The binder covered a stretch of β-sheet on its target, a PhnB-like domain-containing protein from Planctomycetia, along with a neighbouring helix and loop. This surface mixed nonpolar side chains with polar and charged ones.

Target sequence: MSKTLIQPYLMFGGRCDEALEFYQRAIGAEVQTVMRFSESPEPPEMPLPPGWDNKVMHAAFKVGESLLMCSDGMSTEVDFKGITLALSLPMVEEVGQKFNALAEGGKIEMPLRETFYSPKFGMLSDRFGIGWMLLVYSDEQDDG

Starting sequence of the 82-residue minibinder: SNQARLRELFEERLRELRETLRREFGDNDELIERYYKFFGRQLRKIYELARKRPDGIAVFERNAETLFTSVNFLLAQRAAAQ

Predicted complex (target, then binder):
Amino acid sequence: MSKTLIQPYLMFGGRCDEALEFYQRAIGAEVQTVMRFSESPEPPEMPLPPGWDNKVMHAAFKVGESLLMCSDGMSTEVDFKGITLALSLPMVEEVGQKFNALAEGGKIEMPLRETFYSPKFGMLSDRFGIGWMLLVYSDEQDDG
Amino acid sequence: SNQARLRELFEERLRELRETLRREFGDNDELIERYYKFFGRQLRKIYELARKRPDGIAVFERNAETLFTSVNFLLAQRAAAQ
Repeated sequence: MSKTLIQPYLMFGGRCDEALEFYQRAIGAEVQTVMRFSESPEPPEMPLPPGWDNKVMHAAFKVGESLLMCSDGMSTEVDFKGITLALSLPMVEEVGQKFNALAEGGKIEMPLRETFYSPKFGMLSDRFGIGWMLLVYSDEQDDG
Repeated sequence: SNQARLRELFEERLRELRETLRREFGDNDELIERYYKFFGRQLRKIYELARKRPDGIAVFERNAETLFTSVNFLLAQRAAAQ
């Protein structure tokens, strides 16, 4: 790693496969790798929850240029309170499509709308409890 | 894409993987071999995908970089648990 970065690590408590499929469909996530507990070269340090052998020990996916990591963790407990991911997109139409897709099974916190300083902005909590802000990335539209 | 160049990059990353594992596990050859096989399978999948693409060198380099982020993360988690 040749620079300072922040990369989210999300623990889905048994729903990681569902989350990866969902983000692929909803926001075009590109899954890079999926490694399962059953594939681990060593036994786990602690007993896994029942049925966990085929759960995700580690996965990585990209949304645009951003890398995210995730897993099912060691427990079914999930808590994403206080974390919101801001997804900046180059096109207004894309924001609408992805916002609606992410909101499926979740909760719209602020409906998409034009604001005085932003042509498209909205907020939601998805079906896994992750908060999202979606907005248009105006600098991506630079003509020069 | 240059298939010979792509193979060279793949082999270079395999060497880097082995060196990373030696740094982590020292002379525990059995454990090094288990992890080399485990991570090596993922790197080979990236290589095989890249071979099928006209932009295969770029595809390989980006995806291999991501894999090594995962390798380093998993090894760090393991070390912290020991």

The binder's second helix lay over target Met35, Glu39, Pro41 and Glu42, while its third crossed the sheet around target Gln32, His58 and Leu67. Each round tested replacements on the best design so far, the incumbent. All structures and changes in binding were computed, and none was checked by experiment.

## Round 1: Gln42His

For this binder, Gln42His was predicted to help binding. On the second helix, glutamine had hydrogen-bonded to target Thr33 and rested against Met35. Histidine kept the Met35 contact but bonded to target Glu39, which also gained a salt bridge from binder Arg41. Engaging that carboxylate from two positions may explain the gain. This variant became the incumbent.

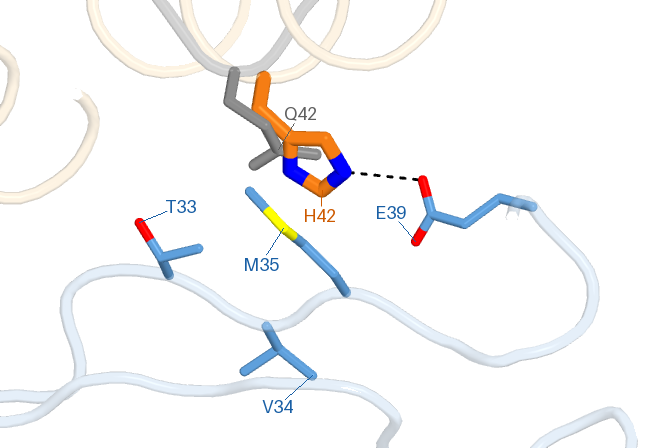
Gln42His, with the old side chain gray, the new one orange, and target Thr33, Met35 and Glu39 blue. The close-ups each come from a single predicted structure, whose polar contacts are dashed; the text counts only contacts that most of the models share.

## Round 2: Leu74Phe

According to the prediction, the Leu74Phe variant bound worse than the incumbent. Leucine, on the third helix, had nestled against target His58, whereas phenylalanine met Met57 instead. The larger, rigid ring probably could not settle into the same space, and leucine stayed.

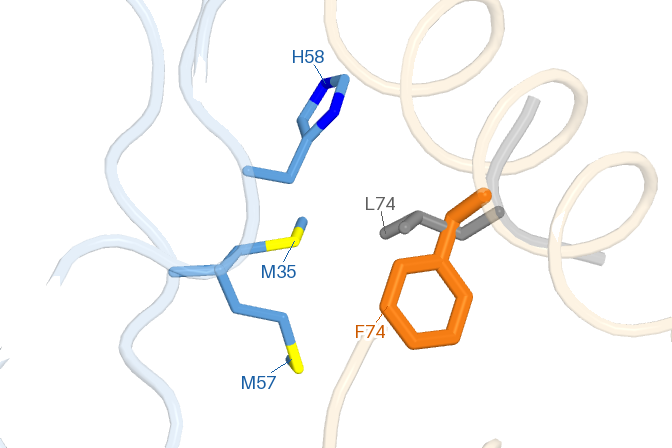
Leu74Phe beside target Met35, Met57 and His58.

## Round 3: Tyr35Arg

The binder was altered by Tyr35Arg, and its predicted grip loosened greatly. The second-helix tyrosine had covered target Pro41 and Glu42 and hydrogen-bonded to the latter. Arginine formed a salt bridge with Glu42 but left Pro41, and binder Leu31 also lost touch with Glu42. A charge pair was apparently a poor substitute for an aromatic ring against proline.

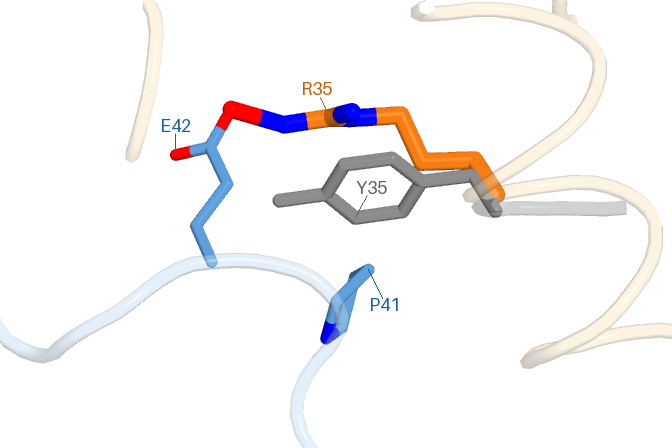
Tyr35Arg with target Pro41 and Glu42.

## Round 4: Leu31Ala

Leu31Ala hindered binding in the model. Leucine had reached from the second helix to target Glu42, but alanine was too short to hold any lasting contact. Binder Arg34 picked up a salt bridge to that glutamate, which seemingly did not repay the lost packing.

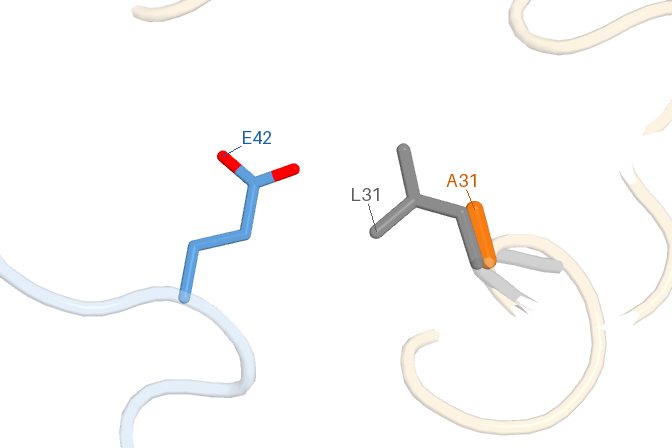
Leu31Ala near target Glu42.

## Round 5: Phe38Tyr and Arg62Tyr

The variant with Phe38Tyr and Arg62Tyr was predicted to bind far worse than the incumbent. Phe38, on the second helix, had sat among target Met35, Glu39, Pro41 and Met57. Arg62, on the third, had paired with target Glu30 while lying near Lys62. The variant could not be placed reliably on the target, so its contacts were unknown. An added hydroxyl might fit poorly in the largely nonpolar site of Phe38, but neither replacement could be blamed alone.

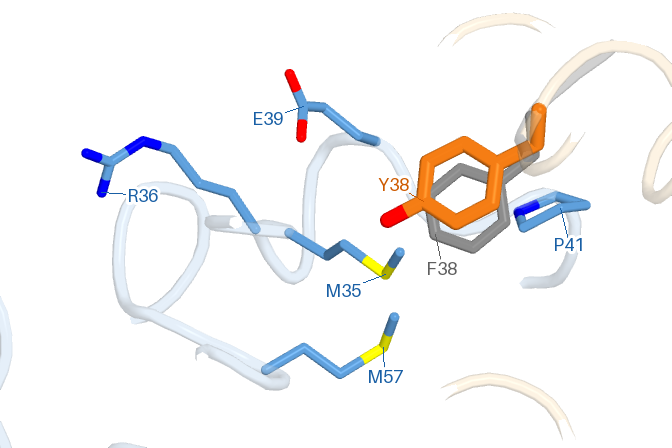
Phe38Tyr with target Met35, Glu39, Pro41 and Met57.

## Round 6: Leu74Thr

With Leu74Thr, the binder's computed hold weakened. Where leucine had leaned on target His58, threonine only grazed Met35, Met57 and His58. Binder Arg34 gained packing against target Pro41, but the links from His42 to target Glu39 and from Arg62 to target Glu30 disappeared. Together with round 2, this suggested that the site preferred a medium-sized aliphatic side chain.

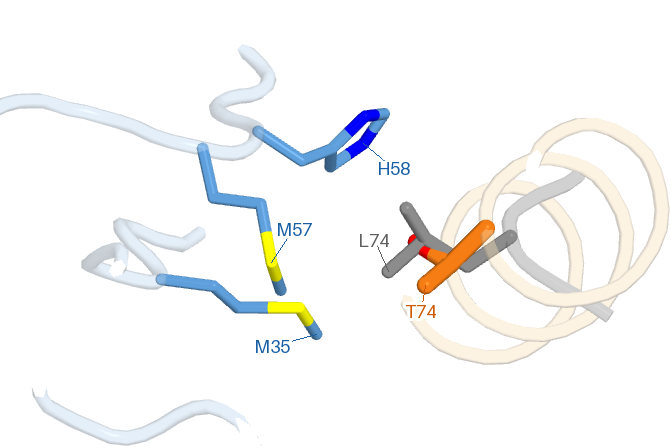
Leu74Thr beside target Met35, Met57 and His58.

## Round 7: Arg62Asp

For this binder, Arg62Asp improved predicted binding. Arginine had formed a salt bridge with target Glu30 at the price of lying near the positive Lys62. Aspartate reversed the arrangement, pairing with Lys62 while lying near the negative Glu30, and added a hydrogen bond to target Gln32. That bond, or a better-placed charge pair, may have outweighed the loss of contact between binder Thr66 and target Leu67. Asp62 was carried forward.

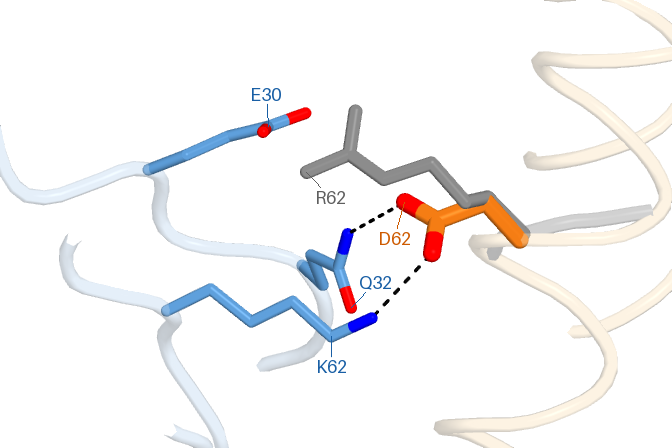
Arg62Asp among target Glu30, Gln32 and Lys62.

## Round 8: His42Phe and Asp62Ser

According to the prediction, the variant with His42Phe and Asp62Ser bound much less well than the incumbent. Phenylalanine lay against target Thr33 and Met35 but could not reproduce histidine's hydrogen bond to Glu39. Serine reduced the salt bridge with target Lys62 to a hydrogen bond and let go of Gln32. Elsewhere, binder Thr66 regained target Leu67, while Phe73 lost target His58. The forfeited polar links were a plausible cause, though the two positions' shares were unknown.

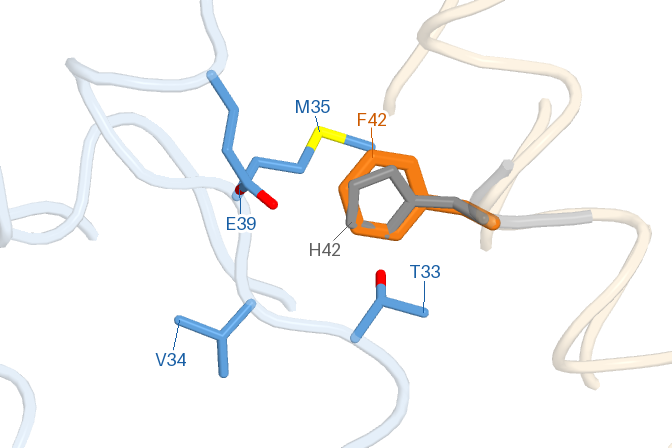
His42Phe with target Thr33, Met35 and Glu39.

## Round 9: Asn63Trp and Ala79Arg

The binder received Asn63Trp and Ala79Arg, both on the third helix, and its modelled grip tightened. Asparagine had touched target Gln32, and the broader tryptophan spread over both Gln32 and Glu30. Position 79 made no persistent contact as either alanine or arginine. Wider coverage of the strand offered one explanation, but neither replacement was tested separately. Both entered the incumbent.

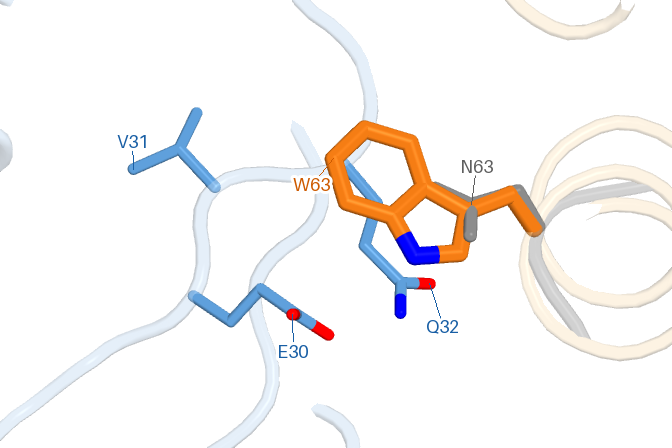
Asn63Trp beside target Glu30, Val31 and Gln32.

## Round 10: His42Glu and Ser70Gln

Together, His42Glu and Ser70Gln were predicted to hinder binding severely. Glutamate gave up histidine's contacts with target Met35 and Glu39, perhaps repelled by the latter, and only brushed Gln32 and Thr33. On the third helix, glutamine kept serine's hydrogen bond to target His58, added others to Gln32 and Thr33, and reached Ala60. Among other shifts, binder Phe38 lost target Pro41 and Met57 and met Thr33. The extra hydrogen bonds apparently could not offset the disturbance along the second helix.

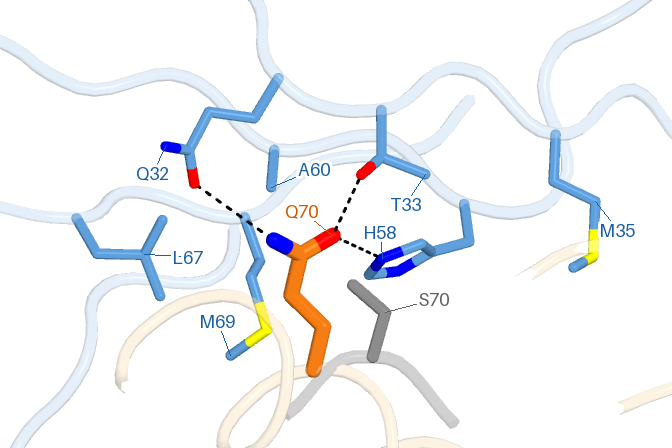
Ser70Gln with target Gln32, Thr33, His58 and Ala60.

## Round 11: Phe38His and Phe73Asp

The variant with Phe38His and Phe73Asp was computed to bind worse than the incumbent. Histidine retained target Met35, Glu39 and Pro41 and bonded to the Glu39 backbone, but lost Met57. On the third helix, Phe73 had spanned target Tyr9, His58 and Met69. Aspartate reached only Met69, which binder Thr69 now touched too. Placing polar groups against nonpolar surface probably carried a cost at one or both positions.

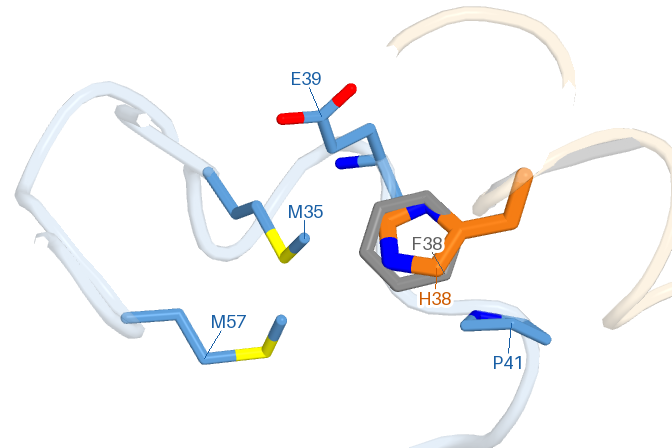
Phe38His among target Met35, Glu39, Pro41 and Met57.

## Round 12: Arg34Thr

The binder was altered by Arg34Thr, and its predicted grip stayed about as it was. The second-helix arginine had hydrogen-bonded to the backbone of target Pro41, whereas threonine rested against that proline. One modest contact seemed to stand in for another, and the incumbent kept arginine.

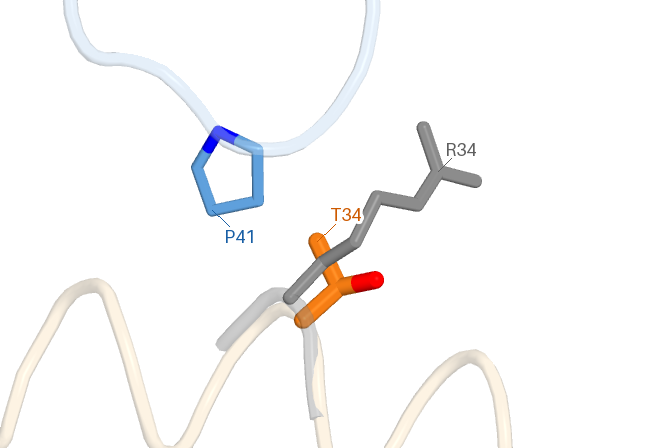
Arg34Thr next to target Pro41.

## Round 13: Ala81Ser

Ala81Ser was binding-neutral in the model. Near the end of the third helix, both side chains merely skimmed target Glu45, so the added hydroxyl presumably had little to work with. Alanine remained.

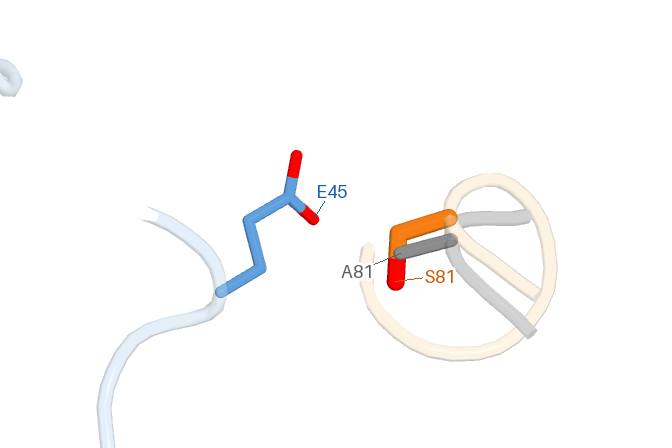
Ala81Ser near target Glu45.

## Round 14: Phe73Met

According to the prediction, the Phe73Met variant bound about as well as the incumbent, and it was not adopted. Methionine kept the ring's contact with target Met69 but dropped Tyr9 and His58. Those two contacts thus appeared dispensable when the side chain stayed hydrophobic, and their loss alone was unlikely to explain round 11.

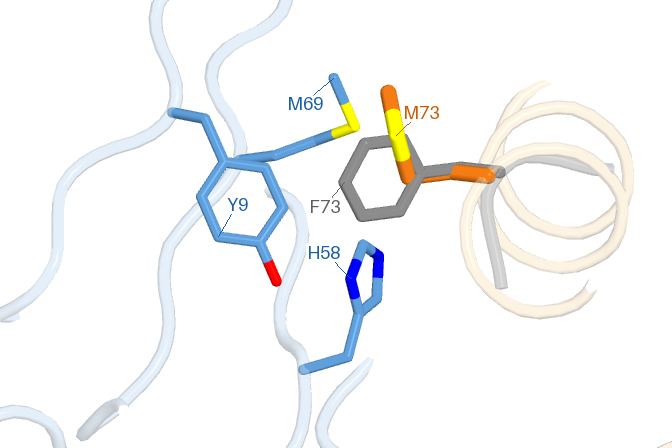
Phe73Met with target Tyr9, His58 and Met69.

## Round 15: Phe38Val and Leu67Arg

After Phe38Val and Leu67Arg, the binder's modelled hold slackened sharply. Valine touched only target Pro41, giving up Met35, Glu39 and Met57. On the third helix, binder Leu67 had scarcely reached target Thr33 and Met35, and arginine there hydrogen-bonded to Thr33. The space vacated by the ring was a likely cause, although the new charge could also have contributed.

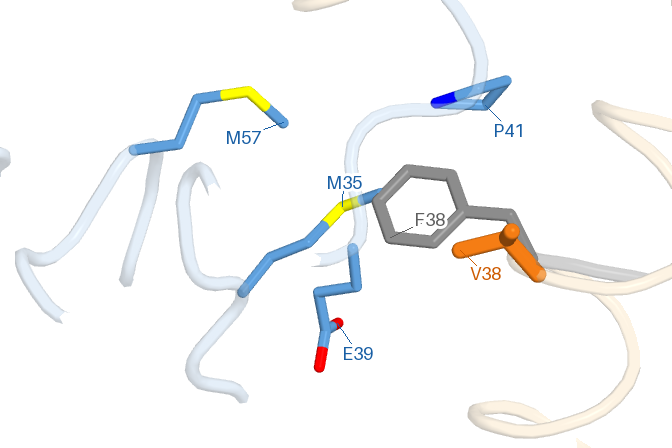
Phe38Val with target Met35, Glu39, Pro41 and Met57.

## Round 16: Tyr35Trp

For this binder, Tyr35Trp made little difference to predicted binding. Like tyrosine, tryptophan covered target Pro41 and Glu42 and hydrogen-bonded to Glu42, against which binder Arg78 now packed as well. Set beside round 3, this suggested that either aromatic hydrogen-bond donor could serve. Tyrosine was retained.

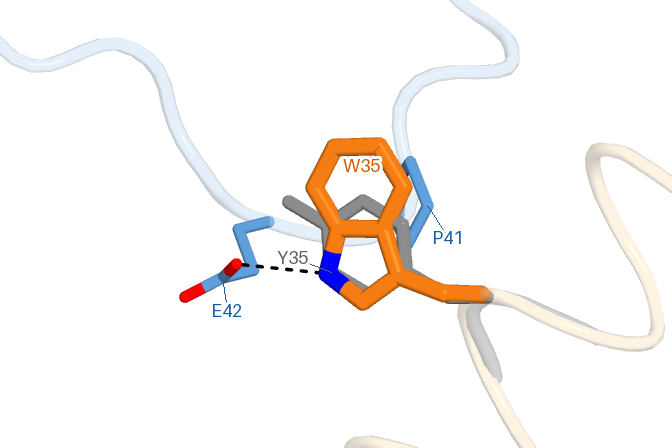
Tyr35Trp beside target Pro41 and Glu42.

## Round 17: Arg41Lys

The Arg41Lys variant was expected to bind much as the incumbent did. Lysine preserved the salt bridge from the second helix to target Glu39, implying that the positive charge mattered more than the group bearing it. Arginine stayed.

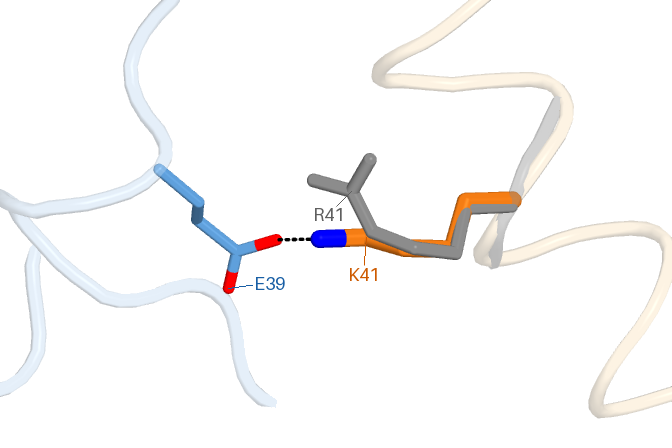
Arg41Lys next to target Glu39.

## What the predictions favored

The best design overall was the incumbent from round 9, carrying Gln42His, Arg62Asp, Asn63Trp and Ala79Arg. It was predicted to bind far better than the starting design, with a confidently modelled interface.

Its sequence: SNQARLRELFEERLRELRETLRREFGDNDELIERYYKFFGRHLRKIYELARKRPDGIAVFEDWAETLFTSVNFLLAQRRAAQ

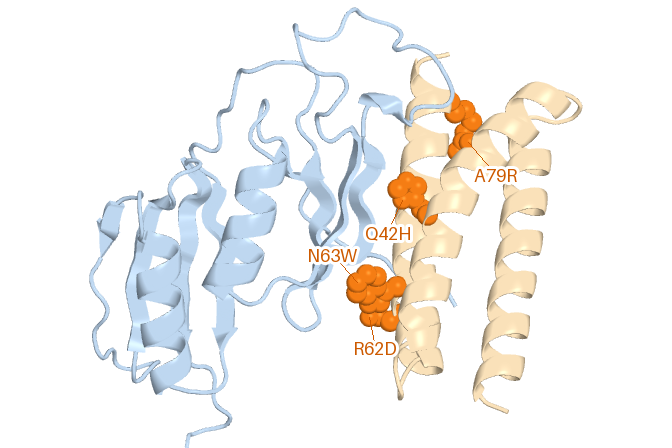
The whole final complex, with the target pale blue, the binder pale orange and the side chains that differ from the start as orange spheres.

On the binder's second helix, the predictions favored phenylalanine at 38 among target Met35, Pro41 and Met57, although that position was only ever changed alongside another. They also favored tyrosine or tryptophan at 35 over target Pro41 and Glu42, with leucine at 31 beside it. Target Glu39 was well served by histidine at 42 and either arginine or lysine at 41.

On the third helix, the preferred residues were aspartate at 62, facing target Lys62 and Gln32, leucine at 74 against target His58, and phenylalanine or methionine at 73 against target Met69. Tryptophan at 63 and arginine at 79 were favored as a pair. Binder positions 34 and 81 tolerated the replacements tried.

The predictions argued against trading the ring at 35 for a positive charge, trimming 31 to alanine, or making 74 either bulkier or small and polar. Paired replacements also counselled caution with smaller or more polar residues at 38, aspartate at 73, a longer side chain at 70, and residues at 42 unable to donate a hydrogen bond to target Glu39. New polar contacts seldom rescued predicted binding when packing around target Met35, Pro41 and Glu42 was lost.